# Shaping a nanobody against a NIPSNAP family protein

The target is a NIPSNAP family protein from Oricola.

Target sequence: MLYEMRVYEHVEGCADKVRQRFIEEVVPRLPGHGIELLGVFTDADSGMLTYLTRYEDEEARDKAWASFGGDEGWKAAKAASEANGPLIAKQHKTVLKPLVPGLPNS

Starting nanobody, numbered sequentially along the chain: QVQLVESGGGLVQPGGSLRLSCAASGFPFSKLVMNWYRQVPGQGLEWVTSILLNDITLYADSVKGRFTVSRDNPKSTVSLQMNSLKPEDTGVYYCMAIEVSPSAKKHWGQGTQVTVSS

In silico complex, binder last:
């Protein structure tokens, strides 16, 4: 099992838009692309969107995100939401190994 | 066809509380991402909160700590508990459901009025 944490550094003033787009356009599409969402958080200090995903292995993760990136519904939603510029300045991706067996909500 | 019916709106004094409810039908409720939006007078639609399939909740900064969203899958309902209400919370509150599907189809309720005024 491969776990990954992603953190979205939002563009100034775009925190709520990043969260809204993630919920409305990303979350409902994740299962169809083989992406398992384990948890979604906002950083208590920065407000940055933080979420955990799980995959069988690194190849499965790469295939899943390639599949998601080619999703026409997602591409259209991203283009529309970013008509006035990007919402996310940087993404940080961290591969994680479980320290203890089993995560909740799996 | 998904149908959403909101209830529980009304007039309340600042500092008061209201509980909104939204009943969903026409799609497996366990496969709907449920959301609350509000239309504040003179502004566009504002996202308020969402509850995902595994009861993961997210809140807009303006309501965090005051509002609580919950879902009851057996009853096909989502609820919004609104505490410490302020005049700026006044608006029409809409329930919105998103199908967990390739189309991510969105469905809107008719809205329920919330007025926070002394």
């Amino acid at each position: 099992m491969l776990y990954e944490m992603r953190v979205y550094e939002h563009v100034e003033g775009c925190a709520d838009k990043v969260r809204q787009r993630f919920i409305e356009e990303v979350v409902p599409r994740l299962p169809g692309h083989g992406i398992e969402l384990l948890g979604v958080f906002t950083d208590a200090d920065s407000g940055m969107l933080t979420y955990l995903t799980r995959y069988e292995d690194e190849e499965a993760r790469d295939k899943a995100w390639a599949s998601f990136g080619g999703d026409e519904g997602w591409k259209a939603a991203k283009a529309a939401s970013e008509a006035n510029g990007p919402l996310i300045a940087k993404q940080h991706k961290t591969v994680l190994k479980p320290l203890v067996p089993g995560l909740p909500n799996s | 066809q998904v149908q959403l019916v909101e209830s529980g709106g009304g007039l309340v004094q600042p500092g008061g509380s209201l509980r909104l409810s939204c009943a969903a039908s026409g799609f497996p409720f366990s496969k709907l991402v449920m959301n609350w939006y509000r239309q504040v007078p003179g502004q566009g639609l504002e996202w308020v909160t969402s509850i995902l399939l595994n009861d993961i909740t997210l809140y807009a900064d303006s309501v965090k700590g005051r509002f609580t969203v919950s879902r009851d899958n057996p009853k096909s309902t989502v609820s919004l508990q609104m505490n410490s209400l302020k005049p700026e919370d006044t608006g029409v509150y809409y329930c919105m459901a998103i199908e967990v599907s390739p189309s991510a189809k969105k469905h809107w309720g008719q809205g329920t009025q919330v007025t926070v005024s002394s």

All structures and binding outcomes here are computed predictions, and none comes from an experiment.

## CDR2 and CDR3 along the target helix

What happens when the nanobody takes S50N and L52I in CDR2, with A104L in CDR3? The calculation strongly disfavors this candidate. In the parent sequence, the best design so far, S50 rests on target I23, L52 on target V27, and A104 on target P28 and R29, all in a helical stretch. The candidate has no reliable predicted placement, so its new contacts are unknown. Extra bulk or altered branching may spoil the fit, but no single replacement can be blamed.

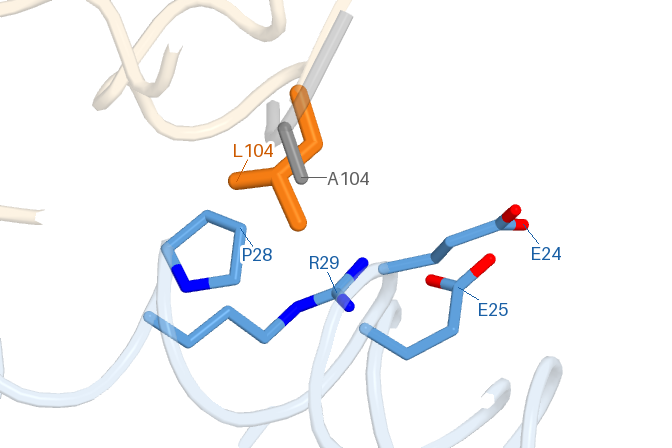
A104L is shown with the old side chain in gray, the new one in orange, and target E24, E25, P28 and R29 in blue. These views use one predicted model apiece and draw its polar contacts as dashes; the discussion ignores those that don't recur across predictions.

How do V100I, P102Y and A104M, all in CDR3, fare together? They are heavily disfavored. The parent's V100 lies against target P28 and P31, while its P102 grazes target R29, which A104 also meets. Each replacement adds volume, and losing proline frees the backbone. Either change could disturb the loop, though the modelled complex is too uncertain to tell.

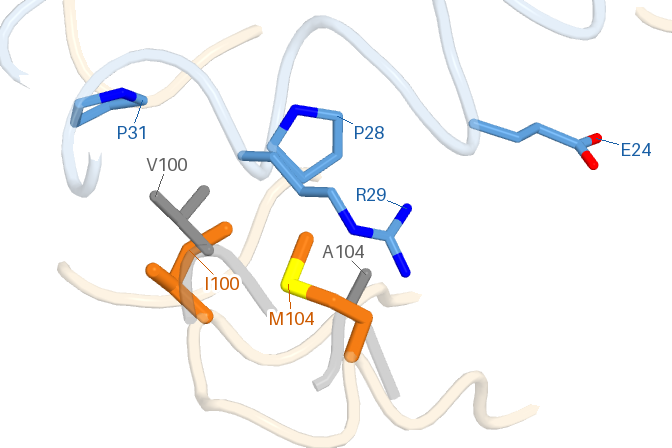
A104M and V100I appear with target E24, P28, R29 and P31.

What does L58F do on its own in CDR2? The calculation disfavors it by a wide margin. The binder's L58 sits against target I23 and V40, where helix meets strand, and with phenylalanine no dependable binding arrangement emerges. Both side chains are hydrophobic, so the likely difficulty is shape: a broad, rigid ring may not fit where leucine does.

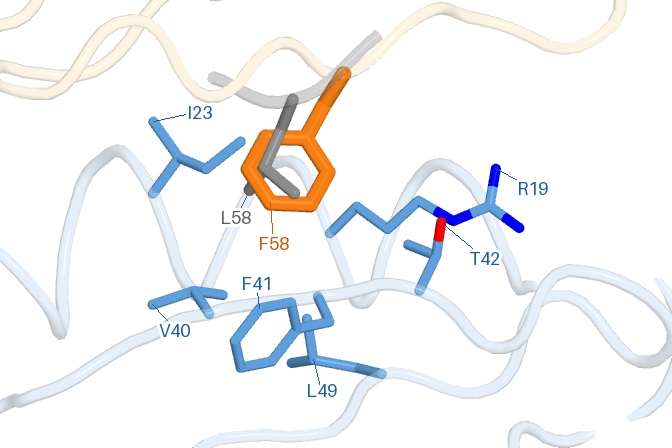
L58F is drawn among target R19, I23, V40, F41, T42 and L49.

Where does a candidate with V33F, S50F and S101M, one in each CDR, stand? It is sharply disfavored. In the parent sequence, V33 only brushes target V27, S101 skims target P28 and R29, and S50 meets target I23. The candidate cannot be placed with confidence, perhaps because a light contact does not guarantee room for a much larger residue.

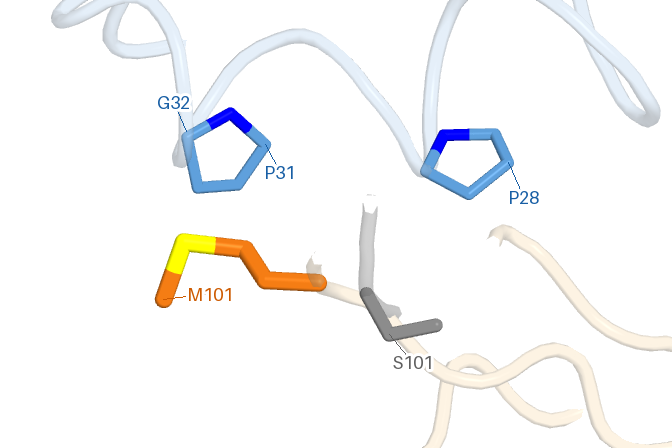
S101M is shown near target P28, P31 and G32.

What comes of combining S50L with P102E and A104E? This set is strongly disfavored too. The binder's P102 and A104 lie near target R29, so glutamates might pair with that arginine, and leucine at 50 might suit target I23. No trustworthy structure supports either idea. Repulsion from the target's nearby E24 and E25 is one possible cost.

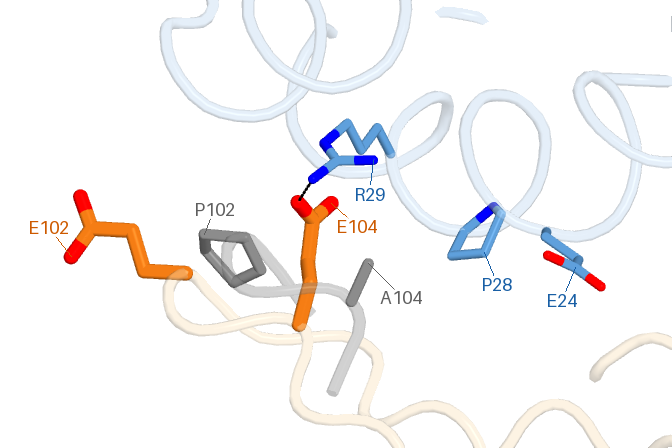
A104E and P102E appear beside target E24, P28 and R29.

## The target strand and the helix's acidic patch

How does the calculation treat S50D, I56P and K106L? It disfavors them heavily. The parent's I56 lies along target strand residues L38, G39 and V40, and its K106, in CDR3, forms salt bridges with target E24 and E25. Leucine cannot pair with those acids, proline constrains CDR2, and aspartate would bring charge beside target I23. Any of these could explain why the candidate's position is unresolved.

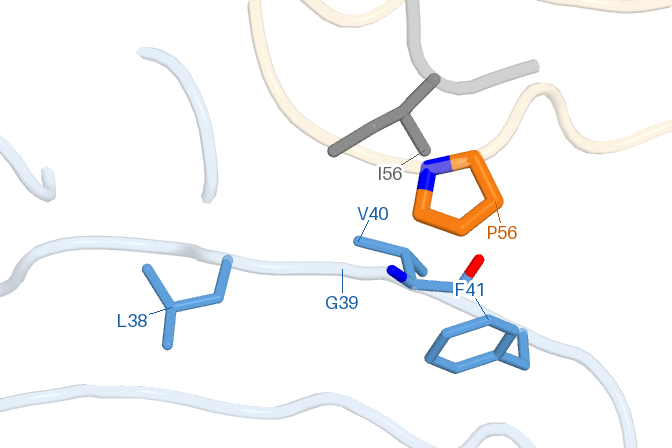
I56P is overlaid on the parent's pose with target L38, G39, V40 and F41.

What about the chemically conservative trio L58I, A104G and K106R? It is disfavored by a large margin. Isoleucine moves a branch point at the contact with target I23 and V40, glycine removes the methyl facing target P28 and R29, and arginine reshapes the charge offered to target E24 and E25. With no credible complex predicted, the inference is that preserving chemical class need not preserve fit.

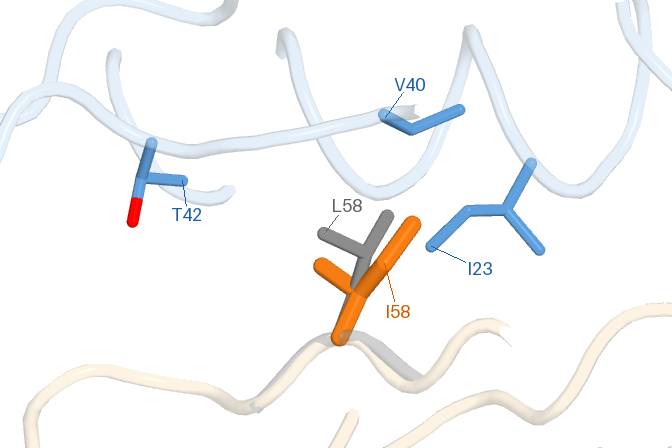
L58I is superimposed on the parent's pose beside target I23, V40 and T42.

Suppose N54T in CDR2 joins E99Y and V100Y in CDR3: what follows? The calculation strongly disfavors the result. The parent's N54 only grazes target L37 and N105, as its E99 does target P28, whereas V100 nestles against target P28 and P31. Adjacent tyrosines may be too bulky beside these prolines, but their contacts cannot be assigned reliably.

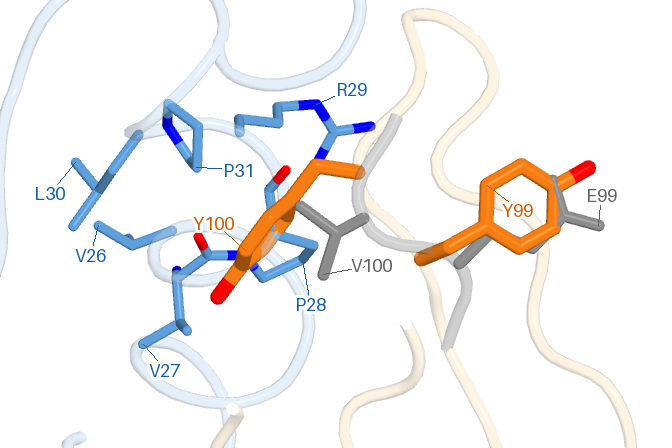
V100Y and E99Y are laid onto the parent's pose along target residues V26 to P31.

How do S50P, I98F and S101N compare with the parent sequence? They are sharply disfavored. The binder's I98, in CDR3, fits against target E24 and P28, where a ring could crowd the helix. Proline at 50 could also distort the binder strand facing target I23. The prediction settles on no convincing arrangement, leaving these guesses and the role of N101 open.

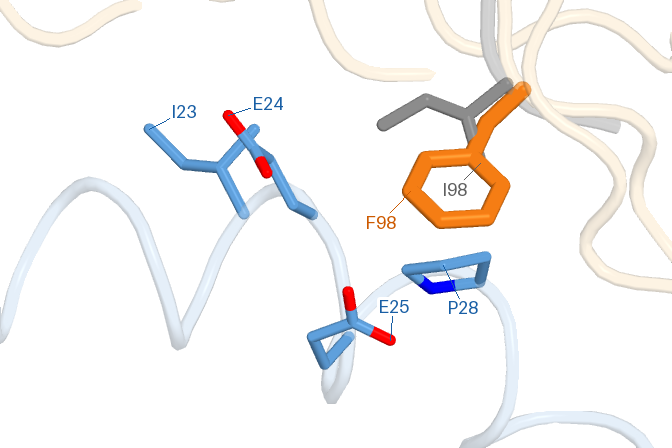
I98F is placed on the parent's pose with target I23, E24, E25 and P28.

What is the effect of L58D alone? The calculation disfavors it greatly. Leucine's contact with target I23 and V40 gives way to a complex too uncertain to read. Aspartate is shorter and costly to remove from water, so it probably suits this nonpolar patch poorly.

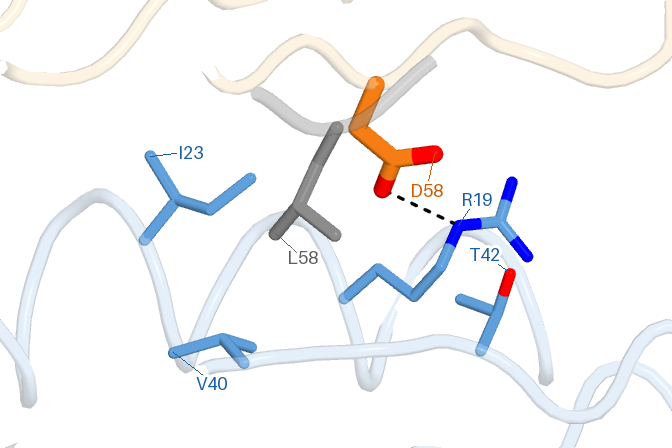
L58D is shown with target R19, I23, V40 and T42.

## The binder's loops and the residues at their base

And what does S101G do in CDR3? It is strongly favored and becomes part of the parent sequence. Serine only skims target P28 and R29, whereas glycine forms a hydrogen bond from its backbone to the backbone of target P28. Glycine allows backbone angles that other residues resist, which plausibly lets the loop approach the helix. The earlier methionine and asparagine lack that freedom, although neither is tested alone.

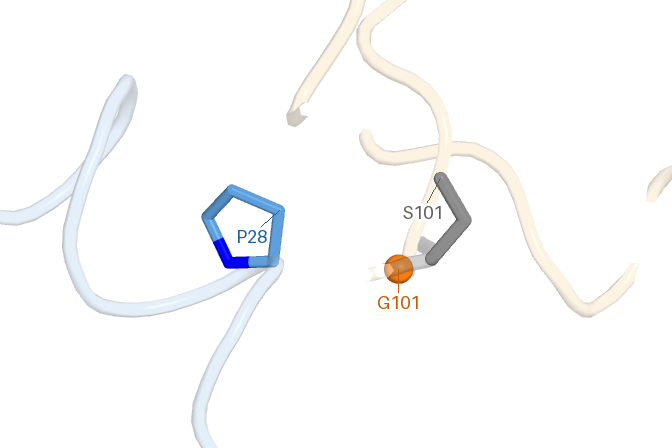
S101G appears next to target P28.

How does L52V in CDR2 affect this parent? The calculation is essentially indifferent, so L52 stays. Valine keeps leucine's contact with target V27. Nearby, the binder's L53 gains contact with target V27 and P31, and its N54 hydrogen bonds to the backbone of target L37. These additions bring no clear benefit, and the contacts do not explain why.

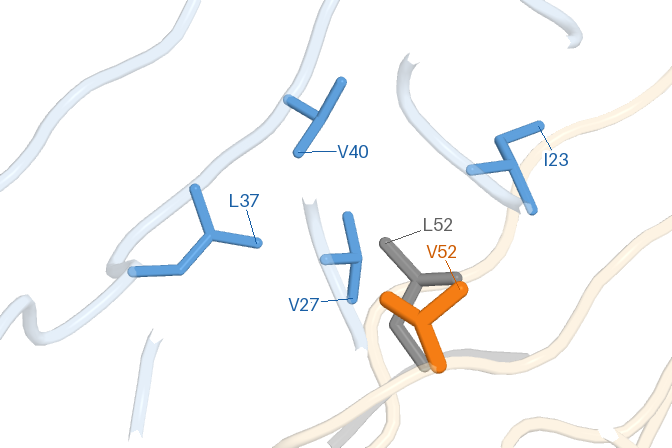
L52V is drawn with target I23, V27, L37 and V40.

What if L52V comes with V33I and I56F? This candidate is favored, and all three replacements carry forward. In CDR1, I33 presses on target V27 and P28, where valine only brushes target I23 and V27. Binder residue 52 shifts from target V27 to I23. F56 covers target G39, V40 and F41, further along the strand than isoleucine's span from L37 to V40. The binder's W47 also picks up target D16 and Q20, and its L58 reaches target R19.

Because target G39 has no side chain, it may offer a flat bed for a ring. Since L52V alone changes little, the gain probably involves I33, F56 or their combination with V52.

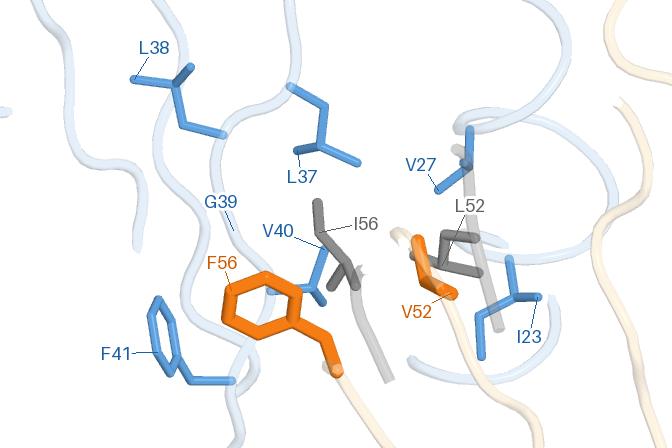
I56F and L52V are shown with target I23, V27 and strand residues L37 to F41.

What follows from N35G in CDR1, with M96N and S103T in CDR3? The calculation favors them, making this the parent sequence. The binder gives up M96's contact with target E24 and N35's faint touch on target I23, and neither new residue engages the target steadily. T103 grazes target R29 as serine does. Elsewhere, I98 gains target I23, while V52 loses it and L58 loses target R19. The contacts do not readily explain the gain, though smaller residues at 35 and 96 might let their neighbours settle.

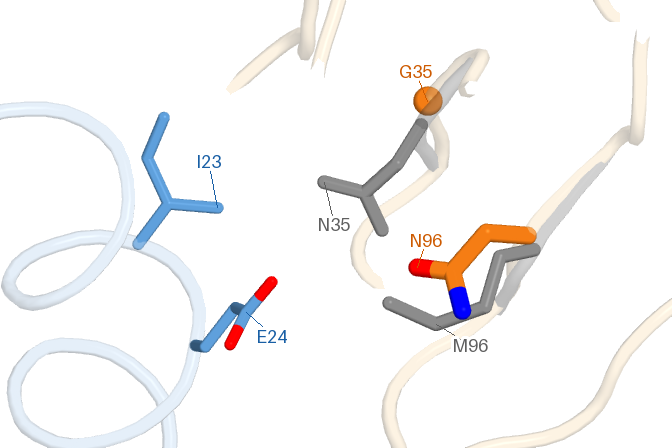
M96N and N35G appear with target I23 and E24.

## CDR2 where helix meets strand

What happens if I33V, V52L and F56I restore the starting residues in this setting? The reversal is strongly disfavored. Binder residue 33 retreats from target V27 and P28 to a light touch on I23 and V27, and residue 52 moves from target V40 to V27. I56 keeps target V40 but lacks the ring's contacts with G39 and F41. The binder's L53 leaves target L37 and L38, and its W47 leaves target D16. T103 gains a backbone hydrogen bond to target R29, which apparently does not compensate. The parent's three residues seem to matter as a group, perhaps by keeping the strand covered.

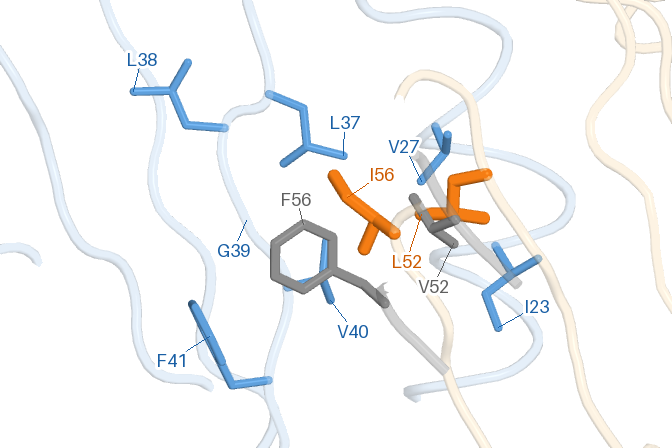
F56I and V52L are drawn against target I23, V27 and L37 to F41.

How does L58D fare in the present parent sequence? The calculation disfavors it by a wide margin. Leucine contacts target I23, V40 and L49. Aspartate keeps I23 and forms a salt bridge with target R19, but gives up V40 and L49. The binder's W47 also loses target R19 and I23, and its L53 loses target L37 and L38. In return, Y37 hydrogen bonds to target Q20 and A104 meets target R29. The new charge pair seems a poor trade for hydrophobic burial, consistent with the earlier L58D result.

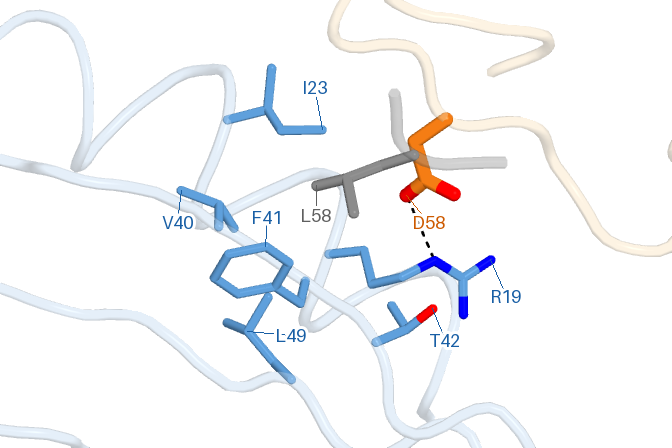
L58D appears among target R19, I23, V40, F41, T42 and L49.

What do L53I and Y59P in CDR2 bring, together with T103L in CDR3? They are neither clearly favored nor disfavored, and the parent sequence stands. I53 meets target L37 and L38 as leucine does, P59 retains the backbone hydrogen bond to target R19, and L103 still only skims target R29. The tolerance plausibly reflects a similar side chain at 53, a main-chain contact at 59 and a peripheral position at 103.

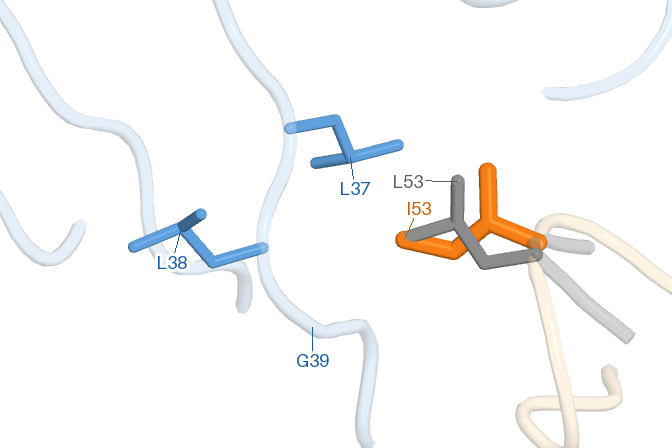
L53I is shown beside target L37, L38 and G39.

## The whole interface

The best design carries V33I, N35G, L52V, I56F, M96N, S101G and S103T. The calculation strongly favors it over the start and predicts its interface with confidence.

Final sequence: QVQLVESGGGLVQPGGSLRLSCAASGFPFSKLIMGWYRQVPGQGLEWVTSIVLNDFTLYADSVKGRFTVSRDNPKSTVSLQMNSLKPEDTGVYYCNAIEVGPTAKKHWGQGTQVTVSS

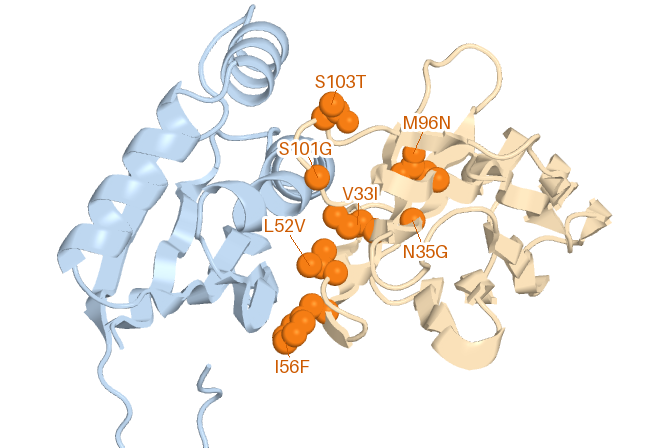
The final complex shows the target in pale blue and the binder in pale orange, with side chains that differ from the start as orange spheres.

The predictions favor a binder that lays well-fitted hydrophobic side chains across both helix and strand. On the helical side, I33 meets target V27 and P28, I98 meets target I23, E24 and P28, and V100 meets target P28 and P31. Framework W47 covers target D16, R19, Q20 and I23. On the strand, V52 meets target V40, L53 meets target L37 and L38, and aromatic F56 spans target G39 to F41. Leucine at 58 joins these surfaces through target I23, V40 and L49.

Around this core, the favored design keeps specific polar partners. Its K106 pairs with target E24 and E25, its D61 pairs with target R19, and its Y37 hydrogen bonds to target E24. Glycine at 101, bonding to the backbone of target P28, is the only replacement favored in isolation.

The predictions argue most directly against aspartate at binder position 58 and, in the starting sequence, phenylalanine there. They also support keeping S50 and A104 and avoiding added bulk at 98 and 100, although that evidence comes only from combined replacements. An extra contact, even a salt bridge, does not by itself improve predicted binding.